# Side-chain requirements of an antibody interface with ribosomal protein eL30

## The target and its site

The target was eL30, a protein of the eukaryotic large ribosomal subunit, and the binder was an antibody Fv.

Target sequence: MVAQKKTKKALENINSRLALVMKSGKYVLGYKQTLKTLRQGKAKLIIIANNTPALRKSEIEYYAMLAKTGVHHYNGNNIELGTACGKYFRVCTLSITDPGDSDIIRSMPSGDATEK

Starting design: VH: DVQLQESGPSLVKPSQTLSLTCSVTGDSISDDFWSWIRKFPGNRLEYMGYVGFKGRTDYNPSLKSRISITRDTSKNQYYLDLNSVTTEDTATYYCANVPFEYWGQGTLVTVSA VL: DIVLTQSPATLSVTPGNSVSLSCRASQSISNFLHWYQQKSHESPRLLIKYASTLESGIPSRFRGRGRGTRFRLSINSVETEDFGMYFCQQLRRPHITFGGGTKLEIK

A model of the two together, with the target as the first chain:
């Protein structure tokens, strides 16, 4: 039995689900827009890159708790997350407001999505 | 320049409903989270609940059967209704945003026959 | 429910000395703990966000530390305007709670 590097396999799975959100769903990218969707109650799932500045990460997590919105800590940096979103720029945070055809919200561990 | 101001009666009889209004200026209550907190004699603070987007609420479980927090975005006001009060509900009541950056001045409500 | 236990209940100090106030959470709350000061006849004032981030306009003699279940607020060289009540507050699912408070008073 091998202690698998869960992060690589999980990253590949989340990337494919995220790509489907980009094609069929609704989302916003970036710190300010992400916070705005939390304050407006539109956010369904938040994704945060692993190199997001600590204060920004804490603030997003705090508002996500208020909004009862799940947060996924992406196992890649903002370059990798940007690539996963099909963008040529870095993405440190994003908010999924409509998953479209993706099962990304259902596929999260239950602790990530607290709002039914 | 966000300002919050509580208003309502200062005396309520036991078994009645305590009703308070928070008037907000300098920002719209349409977004964000707007709360009620109270401070008992003896300086203990208790979070009561908040109201947010589409009137969605979160309540302190100890109050859940008696509390209602509502809002009127056209008046930029939100409200506290606390049913079936007792003398133990005597406190200074505050309205505040979440994460508690802006607070009203507080209003003392006494529950007494 | 997450219970926040603050100690001591009362702390007497001579101005110029330093103090440290404790807040313990009944379960881990990561760094989602804020500190508030409340002086007599005033509304609470936010001092520290996310365990250690100083709120704008708060003097640098205030410092927050901690993560998980154990948190401390330090005041280096207490000034006369620092006396009053201090509360910790957390947000973890599903609801917000405050600690019982520490009264900082002149010795």
């Amino acid at each position: 039995m091998v202690a698998q590097k869960k992060t690589k396999k999980a990253l590949e799975n989340i990337n494919s689900r995220l790509a489907l959100v980009m094609k069929s769903g609704k989302y916003v990218l970036g710190y300010k827009q992400t916070l705005k969707t939390l304050r407006q109650g539109k956010a369904k799932l938040i994704i945060i890159a692993n190199n997001t500045p600590a204060l920004r990460k804490s603030e997003i997590e705090y508002y996500a708790m208020l909004a009862k919105t799940g947060v996924h800590h992406y196992n890649g940096n903002n370059i990798e997350l940007g690539t996963a979103c099909g963008k040529y720029f870095r993405v440190c945070t994003l908010s999924i407001t409509d998953p479209g055809d993706s099962d990304i919200i259902r596929s999260m561990p239950s602790g990530d999505a607290t709002e039914k | 320049d966000v300002q919050l101001q509580e208003s309502g009666p200062s005396l309520v009889k036991p078994s009645q409903t305590l009703s308070l209004t928070c008037s907000v200026t300098g920002d719209s209550i349409s977004d964000d989270f707007w709360s009620w907190i109270r401070k008992f004699p003896g300086n203990r603070l208790e979070y009561m609940g908040y109201v947010g987007f589409k009137g969605r609420t979160d309540y302190n479980p100890s109050l859940k059967s008696r509390i209602s927090i509502t809002r009127d975005t056209s008046k930029n006001q939100y409200y506290l209704d606390l049913n079936s009060v007792t003398t133990e509900d005597t406190a200074t009541y505050y309205c505040a945003n979440v994460p508690f950056e802006y607070w009203g001045q507080g209003t003392l409500v006494t529950v007494s026959a | 429910d997450i219970v926040l236990t603050q100690s001591p209940a009362t702390l007497s100090v001579t101005p110029g000395n330093s103090v440290s106030l404790s807040c313990r959470a009944s379960q881990s709350i990561s760094n989602f703990l804020h500190w508030y000061q409340q002086k007599s006849h005033e509304s609470p004032r936010l001092l520290i966000k996310y365990a250690s981030t100083l709120e704008s306009g708060i003097p640098s003699r205030f410092r927050g530390r901690g993560r998980g279940t154990r948190f401390r607020l330090s005041i280096n060289s207490v000034e006369t305007e620092d006396f009053g009540m201090y509360f910790c507050q957390q947000l973890r699912r599903p609801h917000i709670t405050f600690g019982g408070g520490t009264k900082l008073e002149i010795k």

Numbering is sequential along each chain. Binder residues are marked heavy or light, and unmarked residues belong to the target.

The site centred on a helical stretch from Leu55 to Ala67, which presented Tyr62, Tyr63, Met65 and Leu66 alongside the polar Ser58, Glu59 and Glu61. Lys68 followed in a loop, and Arg39, Gln40 and Gly41 formed a second patch at the end of another helix. Each variant was built on the best design so far, called the working design, and compared with it. All structures and effects on binding were computed from a model's assessment of the interface, and none was measured.

## The aromatic residues facing the helix

The first variant combined heavy p.Tyr50Lys with light p.Tyr50Glu. The heavy-chain tyrosine had rested on Leu66 and hydrogen-bonded to its backbone, while the light-chain tyrosine had covered Leu55, Ser58, Glu59 and Tyr62. The pair was predicted to impair binding severely, and the complex could not be modelled reliably. Charged side chains were probably poor substitutes for two broad rings, particularly a glutamate near Glu59.

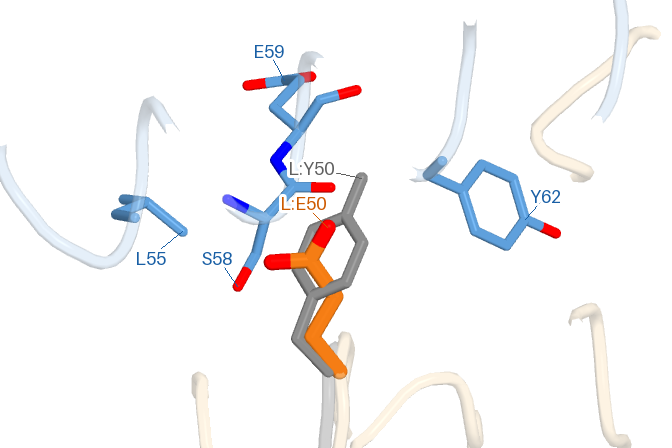
Light p.Tyr50Glu laid onto the earlier pose, with the old side chain gray, the new one orange, and target Leu55, Ser58, Glu59 and Tyr62 blue. Dashes in these pictures mark polar contacts in a single prediction; the description keeps to bonds found in a majority of the models.

Heavy p.Phe33Ile and light p.Ile96Tyr replaced, respectively, a ring lying against Leu66 and Ala67 and a side chain that only grazed Leu66. This variant came out far behind in the prediction, with no dependable placement of the antibody. Lost aromatic packing or crowding by the new tyrosine could have been responsible.

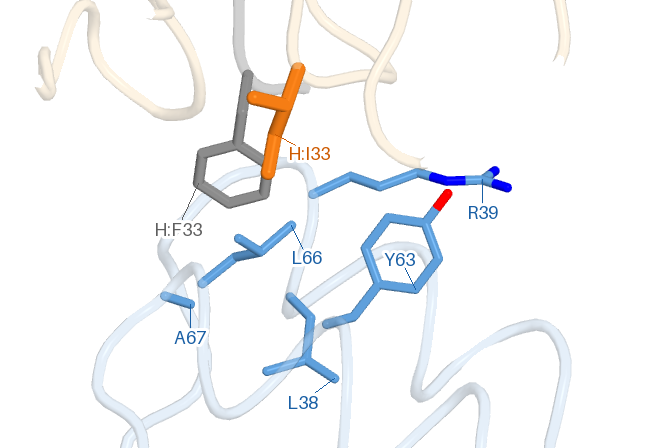
Heavy p.Phe33Ile with target Leu38, Arg39, Tyr63, Leu66 and Ala67.

Heavy p.Tyr50Leu, at the Leu66 contact, was paired with light p.His34Val, where histidine had leaned on Tyr62. Together they were expected to hurt binding greatly. The modelled arrangement was too uncertain to yield contacts, although leucine lacks a hydroxyl for the backbone hydrogen bond and valine may have been too short to reach Tyr62.

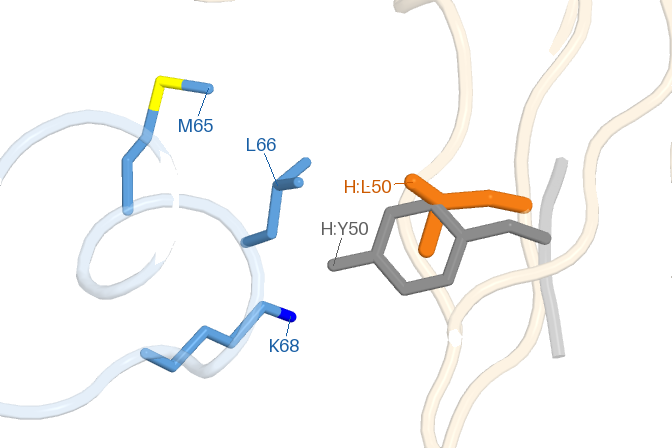
Heavy p.Tyr50Leu beside target Met65, Leu66 and Lys68.

## Heavy CDR3 and the surroundings of Tyr62

The single change heavy p.Phe100Pro removed a ring that had only brushed Tyr62. It was predicted to improve binding and entered the working design. The proline made no persistent target contact, but heavy Pro99 now reached Tyr63, heavy Phe53 reached Ala67, and heavy Asp31 hydrogen-bonded to Gln40. In exchange, heavy Asp32 lost its packing and backbone hydrogen bond with Arg39, and heavy Tyr50 its bond to Leu66. Because proline restricts the backbone, the benefit plausibly arose through the shape of the loop.

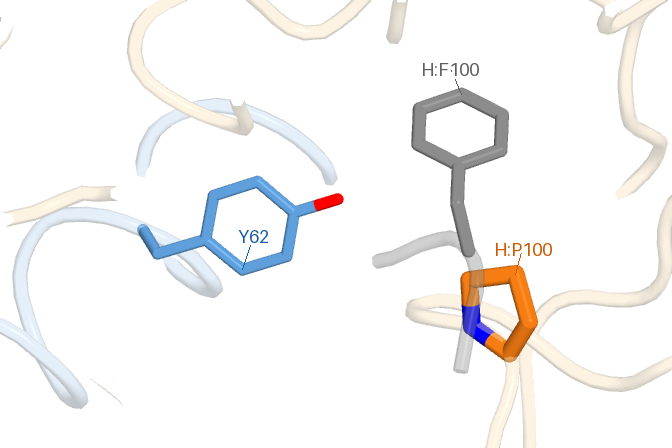
Heavy p.Phe100Pro near target Tyr62.

Light p.Phe32Tyr and light p.Arg93Lys altered a ring that now lay on Ser58 and an arginine at the fringe of Tyr62 and Met65. The prediction classed the pair as deleterious. The tyrosine kept Ser58, added Tyr62 and hydrogen-bonded to Glu61, while the lysine skimmed Met65. These mostly richer contacts did not explain the result.

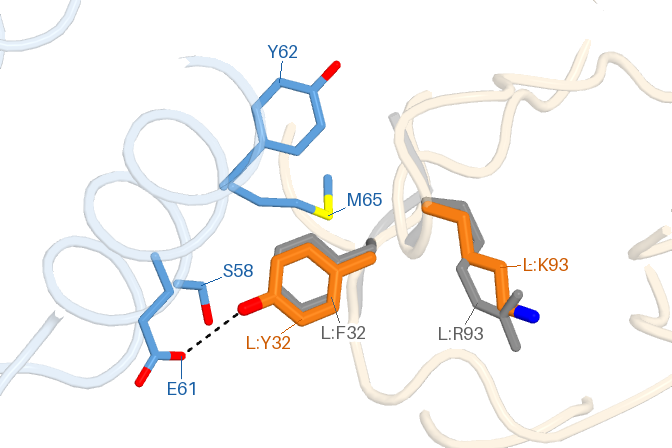
Light p.Phe32Tyr and p.Arg93Lys with target Ser58, Glu61, Tyr62 and Met65.

Heavy p.Tyr50Arg and light p.Thr53Ile changed residues seated on Leu66 and Leu55, respectively. The variant came out behind in the prediction. Isoleucine preserved the Leu55 contact, but arginine scarcely reached Leu66, and heavy Val98 lost its packing there too. Poorer coverage of this hydrophobic side chain was the likeliest cause.

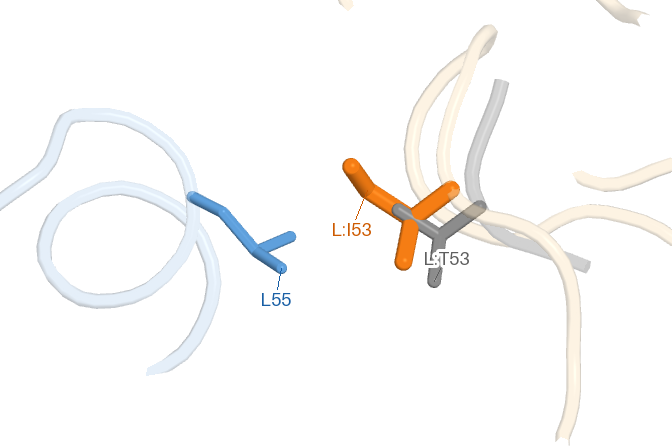
Light p.Thr53Ile beside target Leu55.

Heavy p.Pro99Trp put a large ring in place of the proline nestled against Tyr62 and Tyr63. This change was expected to hurt binding. Tryptophan retained both tyrosines and added Glu59, and hydrogen bonds formed elsewhere to Tyr62 and Leu66. However, heavy Asp31 lost its bond to Gln40 and heavy Phe53 its contact with Ala67. The extra surface may not have repaid the loss of proline's compact, rigid shape.

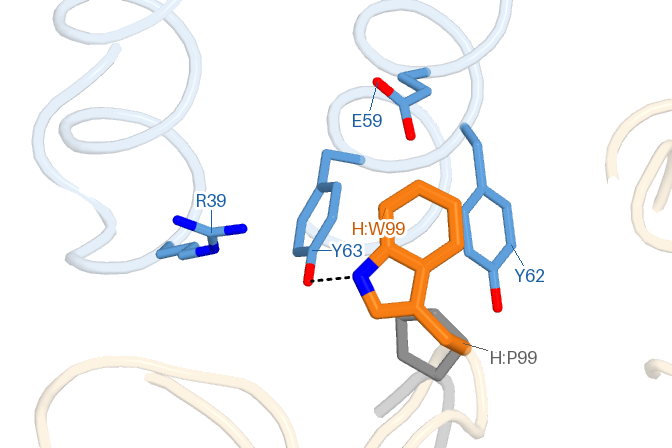
Heavy p.Pro99Trp among target Arg39, Glu59, Tyr62 and Tyr63.

## The CDR1 and CDR2 loops

Heavy p.Ser30Thr, at a position marginal to Arg39 and Gln40, accompanied light p.Phe32Tyr at the Ser58 contact. The combination was predicted to impair binding. Threonine remained marginal, and the tyrosine again gained Tyr62 and a bond to Glu61. Its presence in both unfavorable pairs suggested, without isolating the effect, that this bond did not offset the cost of stripping water from the polar groups.

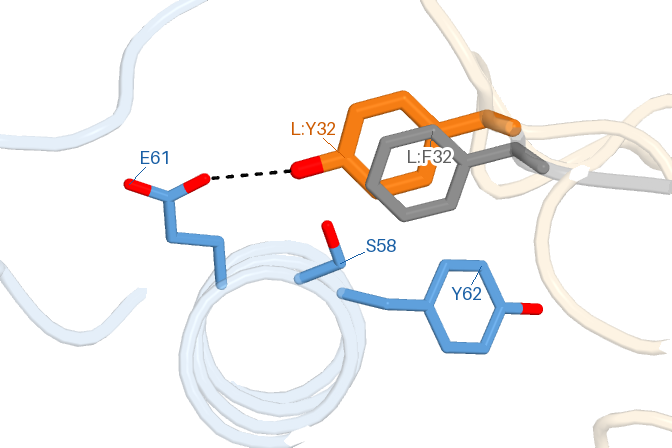
Light p.Phe32Tyr with target Ser58, Glu61 and Tyr62.

Heavy p.Asp32Gln replaced an aspartate left with only a faint contact to Arg39. It was predicted to be neutral and was not retained. Glutamine made only glancing contacts with Arg39 and Tyr63, implying that the negative charge had contributed little in this working design.

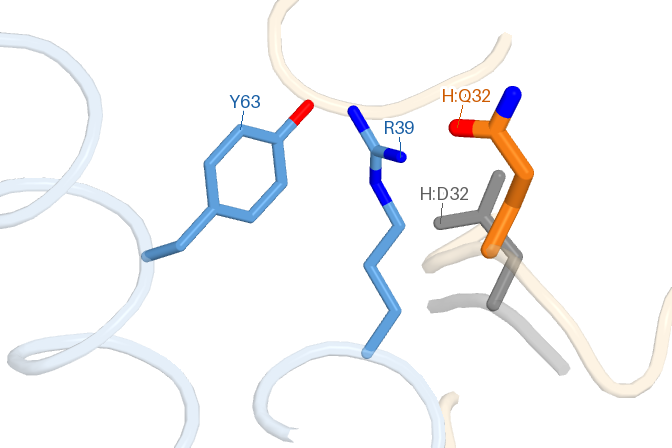
Heavy p.Asp32Gln near target Arg39 and Tyr63.

Heavy p.Phe53Tyr modified a ring spanning Gln40, Gly41 and Ala67, while light p.Arg92Trp replaced a residue at the edge of Met65. In the prediction, this variant came out behind. The tyrosine kept Gln40 and Gly41 but lost Ala67, and the tryptophan hardly engaged Met65. Both changes seemed to add bulk without useful packing of their own.

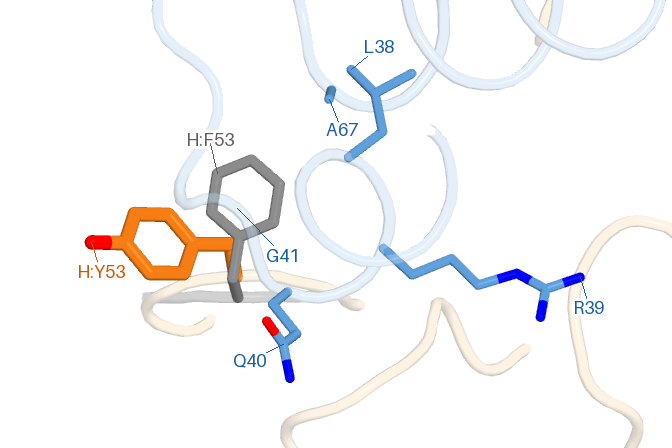
Heavy p.Phe53Tyr with target Leu38, Arg39, Gln40, Gly41 and Ala67.

Heavy p.Phe33Met and light p.Tyr50Gly exchanged one ring lying over Leu66 and Ala67 and another lying over Leu55, Ser58 and Glu59. They were predicted to be strongly deleterious, and no trustworthy binding geometry emerged. Glycine presumably left the light-chain patch uncovered, and a flexible methionine may have imitated phenylalanine poorly.

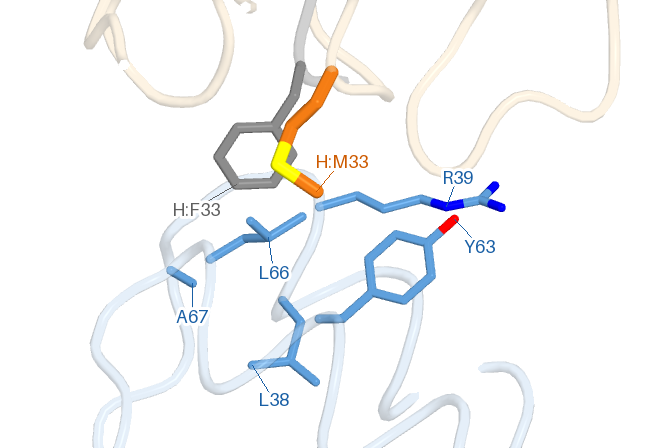
Heavy p.Phe33Met with target Leu38, Arg39, Tyr63, Leu66 and Ala67.

## The CDR3 loops and the Arg39 patch

Heavy p.Phe53Leu, at the contact with Gln40, Gly41 and Ala67, was combined with light p.Leu91Phe, at a contact with Tyr62. The variant came out far behind in the prediction. The new leucine lost Gln40 and the new phenylalanine still met Tyr62, differences too modest to explain so large an effect. Crowding beside Tyr62 was one possibility.

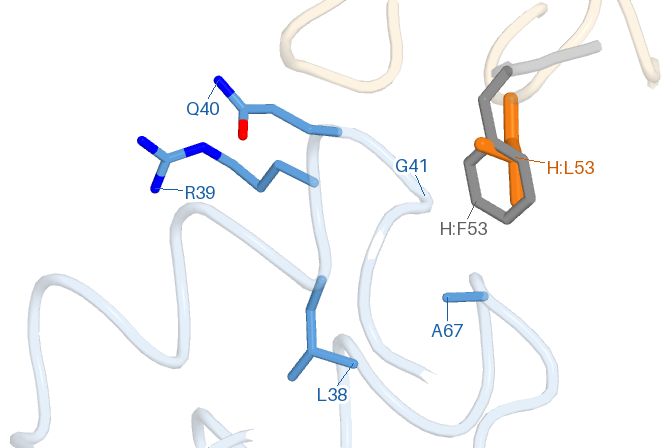
Heavy p.Phe53Leu with target Leu38, Arg39, Gln40, Gly41 and Ala67.

Heavy p.Asp32Gln, on the margin of Arg39, was next joined to heavy p.Pro99Leu, where proline had touched Tyr62 and Tyr63. This pair was expected to hurt binding severely. The glutamine had no lasting contact, the leucine kept only Tyr62, and heavy Asp31 lost its bond to Gln40, although light Lys49 gained a salt bridge to Glu59. Since the glutamine alone had been neutral, removal of the proline probably accounted for the decline.

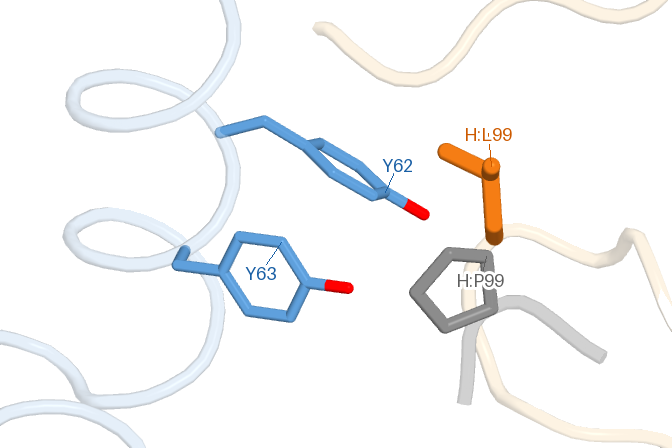
Heavy p.Pro99Leu beside target Tyr62 and Tyr63.

Heavy p.Val98Arg changed a residue set against Tyr62 and Leu66, and light p.Arg92Lys one that just reached Met65. A large impairment of binding was predicted, and the antibody's position was left uncertain. A long, charged side chain in the hydrophobic centre was a more plausible cause than the conservative exchange at the rim.

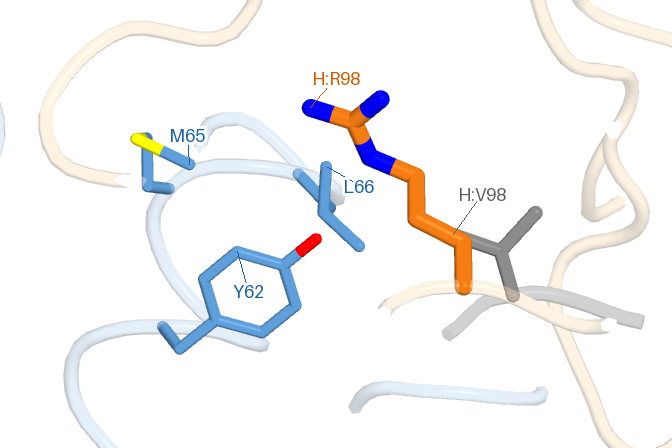
Heavy p.Val98Arg with target Tyr62, Met65 and Leu66.

Heavy p.Asp32Gly and light p.Leu91Ser shortened the aspartate near Arg39 and the leucine resting on Tyr62. The variant came out ahead in the prediction and became the working design. Glycine restored the backbone-to-backbone hydrogen bond with Arg39, and serine maintained the Tyr62 contact. Heavy Tyr50 regained its bond to Leu66, heavy Asp58 its salt bridge with Lys68, and light Phe32 its contact with Glu61, while heavy Asp31 gave up its bond to Gln40. Smaller residues may have let the surfaces settle together, although neither change could be credited separately.

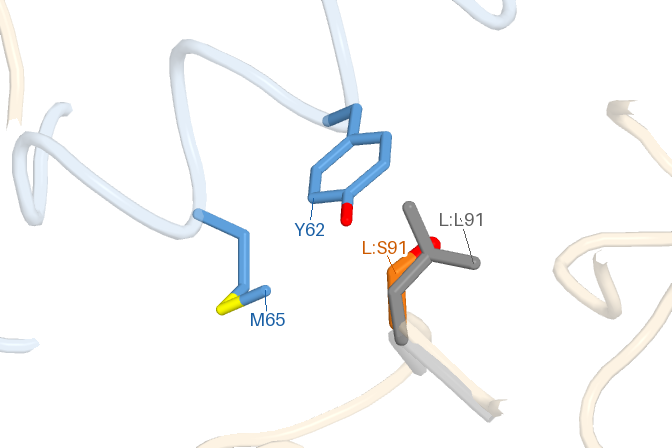
Light p.Leu91Ser near target Tyr62 and Met65, with the old binder laid onto the new pose.

Light p.Tyr50Leu replaced the ring across Leu55, Ser58, Glu59 and Tyr62, and light p.Ser91Ile the serine beside Tyr62. The two were predicted to be highly deleterious. Leucine held only Ser58 and Glu59. Isoleucine still touched Tyr62, but that tyrosine lost its packing with light His34 and its hydrogen bond with light Gln89, and light Pro94 parted from Met65. Loss of the ring, the added branched side chain, or both had apparently disturbed the fit around Tyr62.

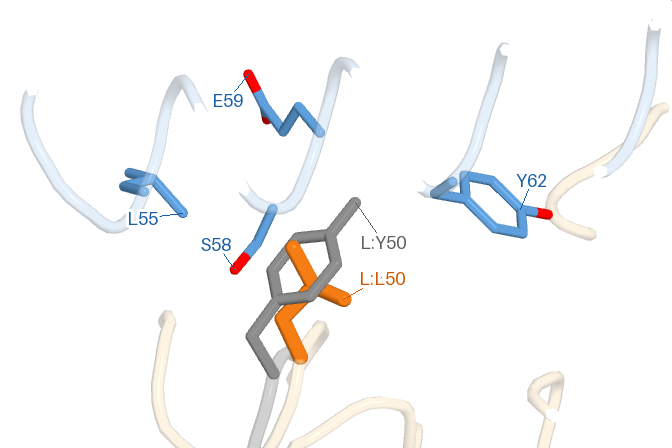
Light p.Tyr50Leu with target Leu55, Ser58, Glu59 and Tyr62.

Heavy p.Val98Leu enlarged a residue lying on Leu66, while light p.Asn31Ser shortened one hydrogen-bonded to Ser58. The variant came out about level in the prediction, so the working design stood. Leucine kept Leu66 and heavy Phe33 gained Arg39, but serine made no stable contact. Either both changes mattered little, or a gain offset the lost hydrogen bond.

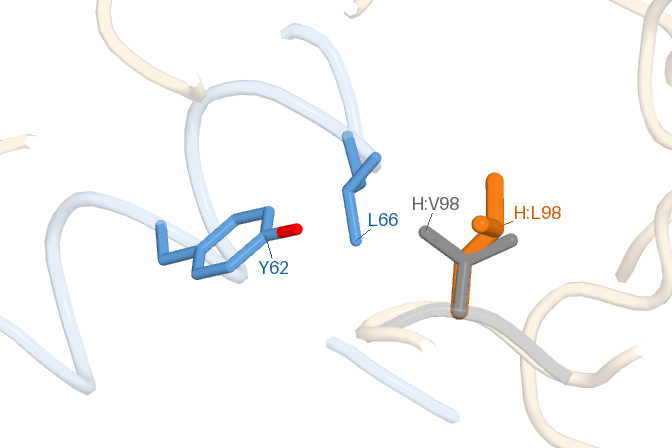
Heavy p.Val98Leu beside target Tyr62 and Leu66.

Heavy p.Phe53Ala removed the ring over Gln40 and Gly41, in combination with heavy p.Val98Leu at the Leu66 contact. The pair was predicted to be beneficial, and both changes were kept. Alanine still met Gln40 and leucine still met Leu66. Meanwhile, Arg39 gained a salt bridge with heavy Asp27 and packing from heavy Asp31 and heavy Phe33. The smaller residue may have let heavy CDR1 close around Arg39, although the heavy Phe33 contact had also appeared in the other variant carrying this leucine.

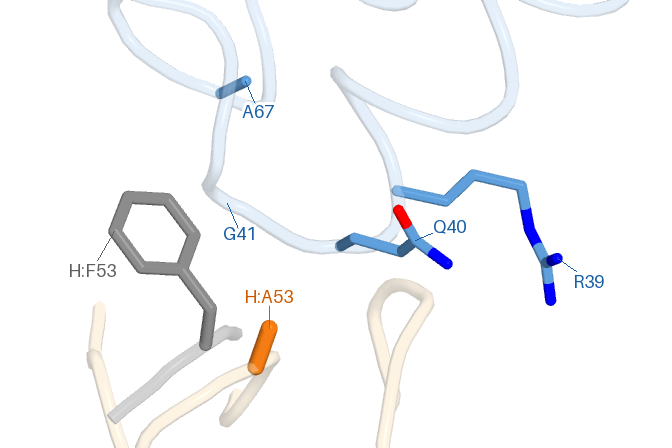
Heavy p.Phe53Ala with target Arg39, Gln40, Gly41 and Ala67.

## The interface as a whole

This last variant was the best overall and came out far ahead of the starting design in the prediction, with a confidently modelled interface. It carried heavy p.Asp32Gly, p.Phe53Ala, p.Val98Leu and p.Phe100Pro, together with light p.Leu91Ser.

Final design: VH: DVQLQESGPSLVKPSQTLSLTCSVTGDSISDGFWSWIRKFPGNRLEYMGYVGAKGRTDYNPSLKSRISITRDTSKNQYYLDLNSVTTEDTATYYCANLPPEYWGQGTLVTVSA VL: DIVLTQSPATLSVTPGNSVSLSCRASQSISNFLHWYQQKSHESPRLLIKYASTLESGIPSRFRGRGRGTRFRLSINSVETEDFGMYFCQQSRRPHITFGGGTKLEIK

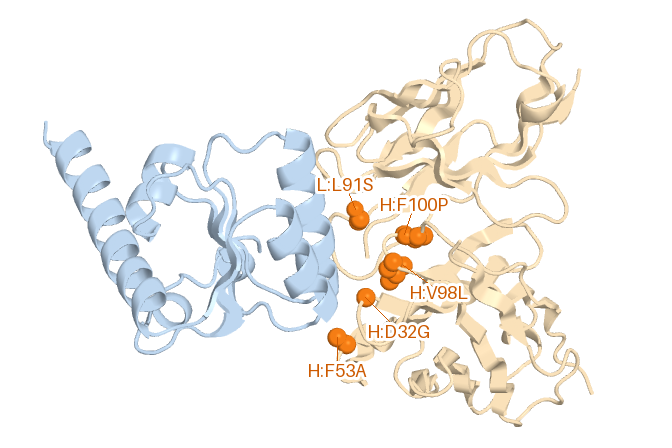
The final complex, with the target pale blue, the binder pale orange and side chains that differ from the start as orange spheres.

The predictions favored aromatic cover along the target helix: heavy Phe33 over Arg39, Tyr63, Leu66 and Ala67, heavy Tyr50 on Leu66 and its backbone, and light Tyr50 from Leu55 to Tyr62. Every variant replacing one of these rings fell behind, although each carried a second change. In the centre, they favored proline at heavy position 99 and valine or leucine at heavy position 98, with light His34, light Gln89 and a small light Ser91 surrounding Tyr62.

Elsewhere, the predictions favored compact residues: proline at heavy position 100 and, on the evidence of paired changes, glycine at heavy position 32 and alanine at heavy position 53. Complementary charges completed the rim, with heavy Asp27 and heavy Asp31 facing Arg39 and heavy Asp58 facing Lys68.

The predictions disfavored variants that placed charge against Leu66, a bulkier residue at light position 91, or tyrosine in place of light Phe32. Extra contacts from a larger side chain were an unreliable guide, and the designs expected to bind best kept the central rings while reducing bulk around them.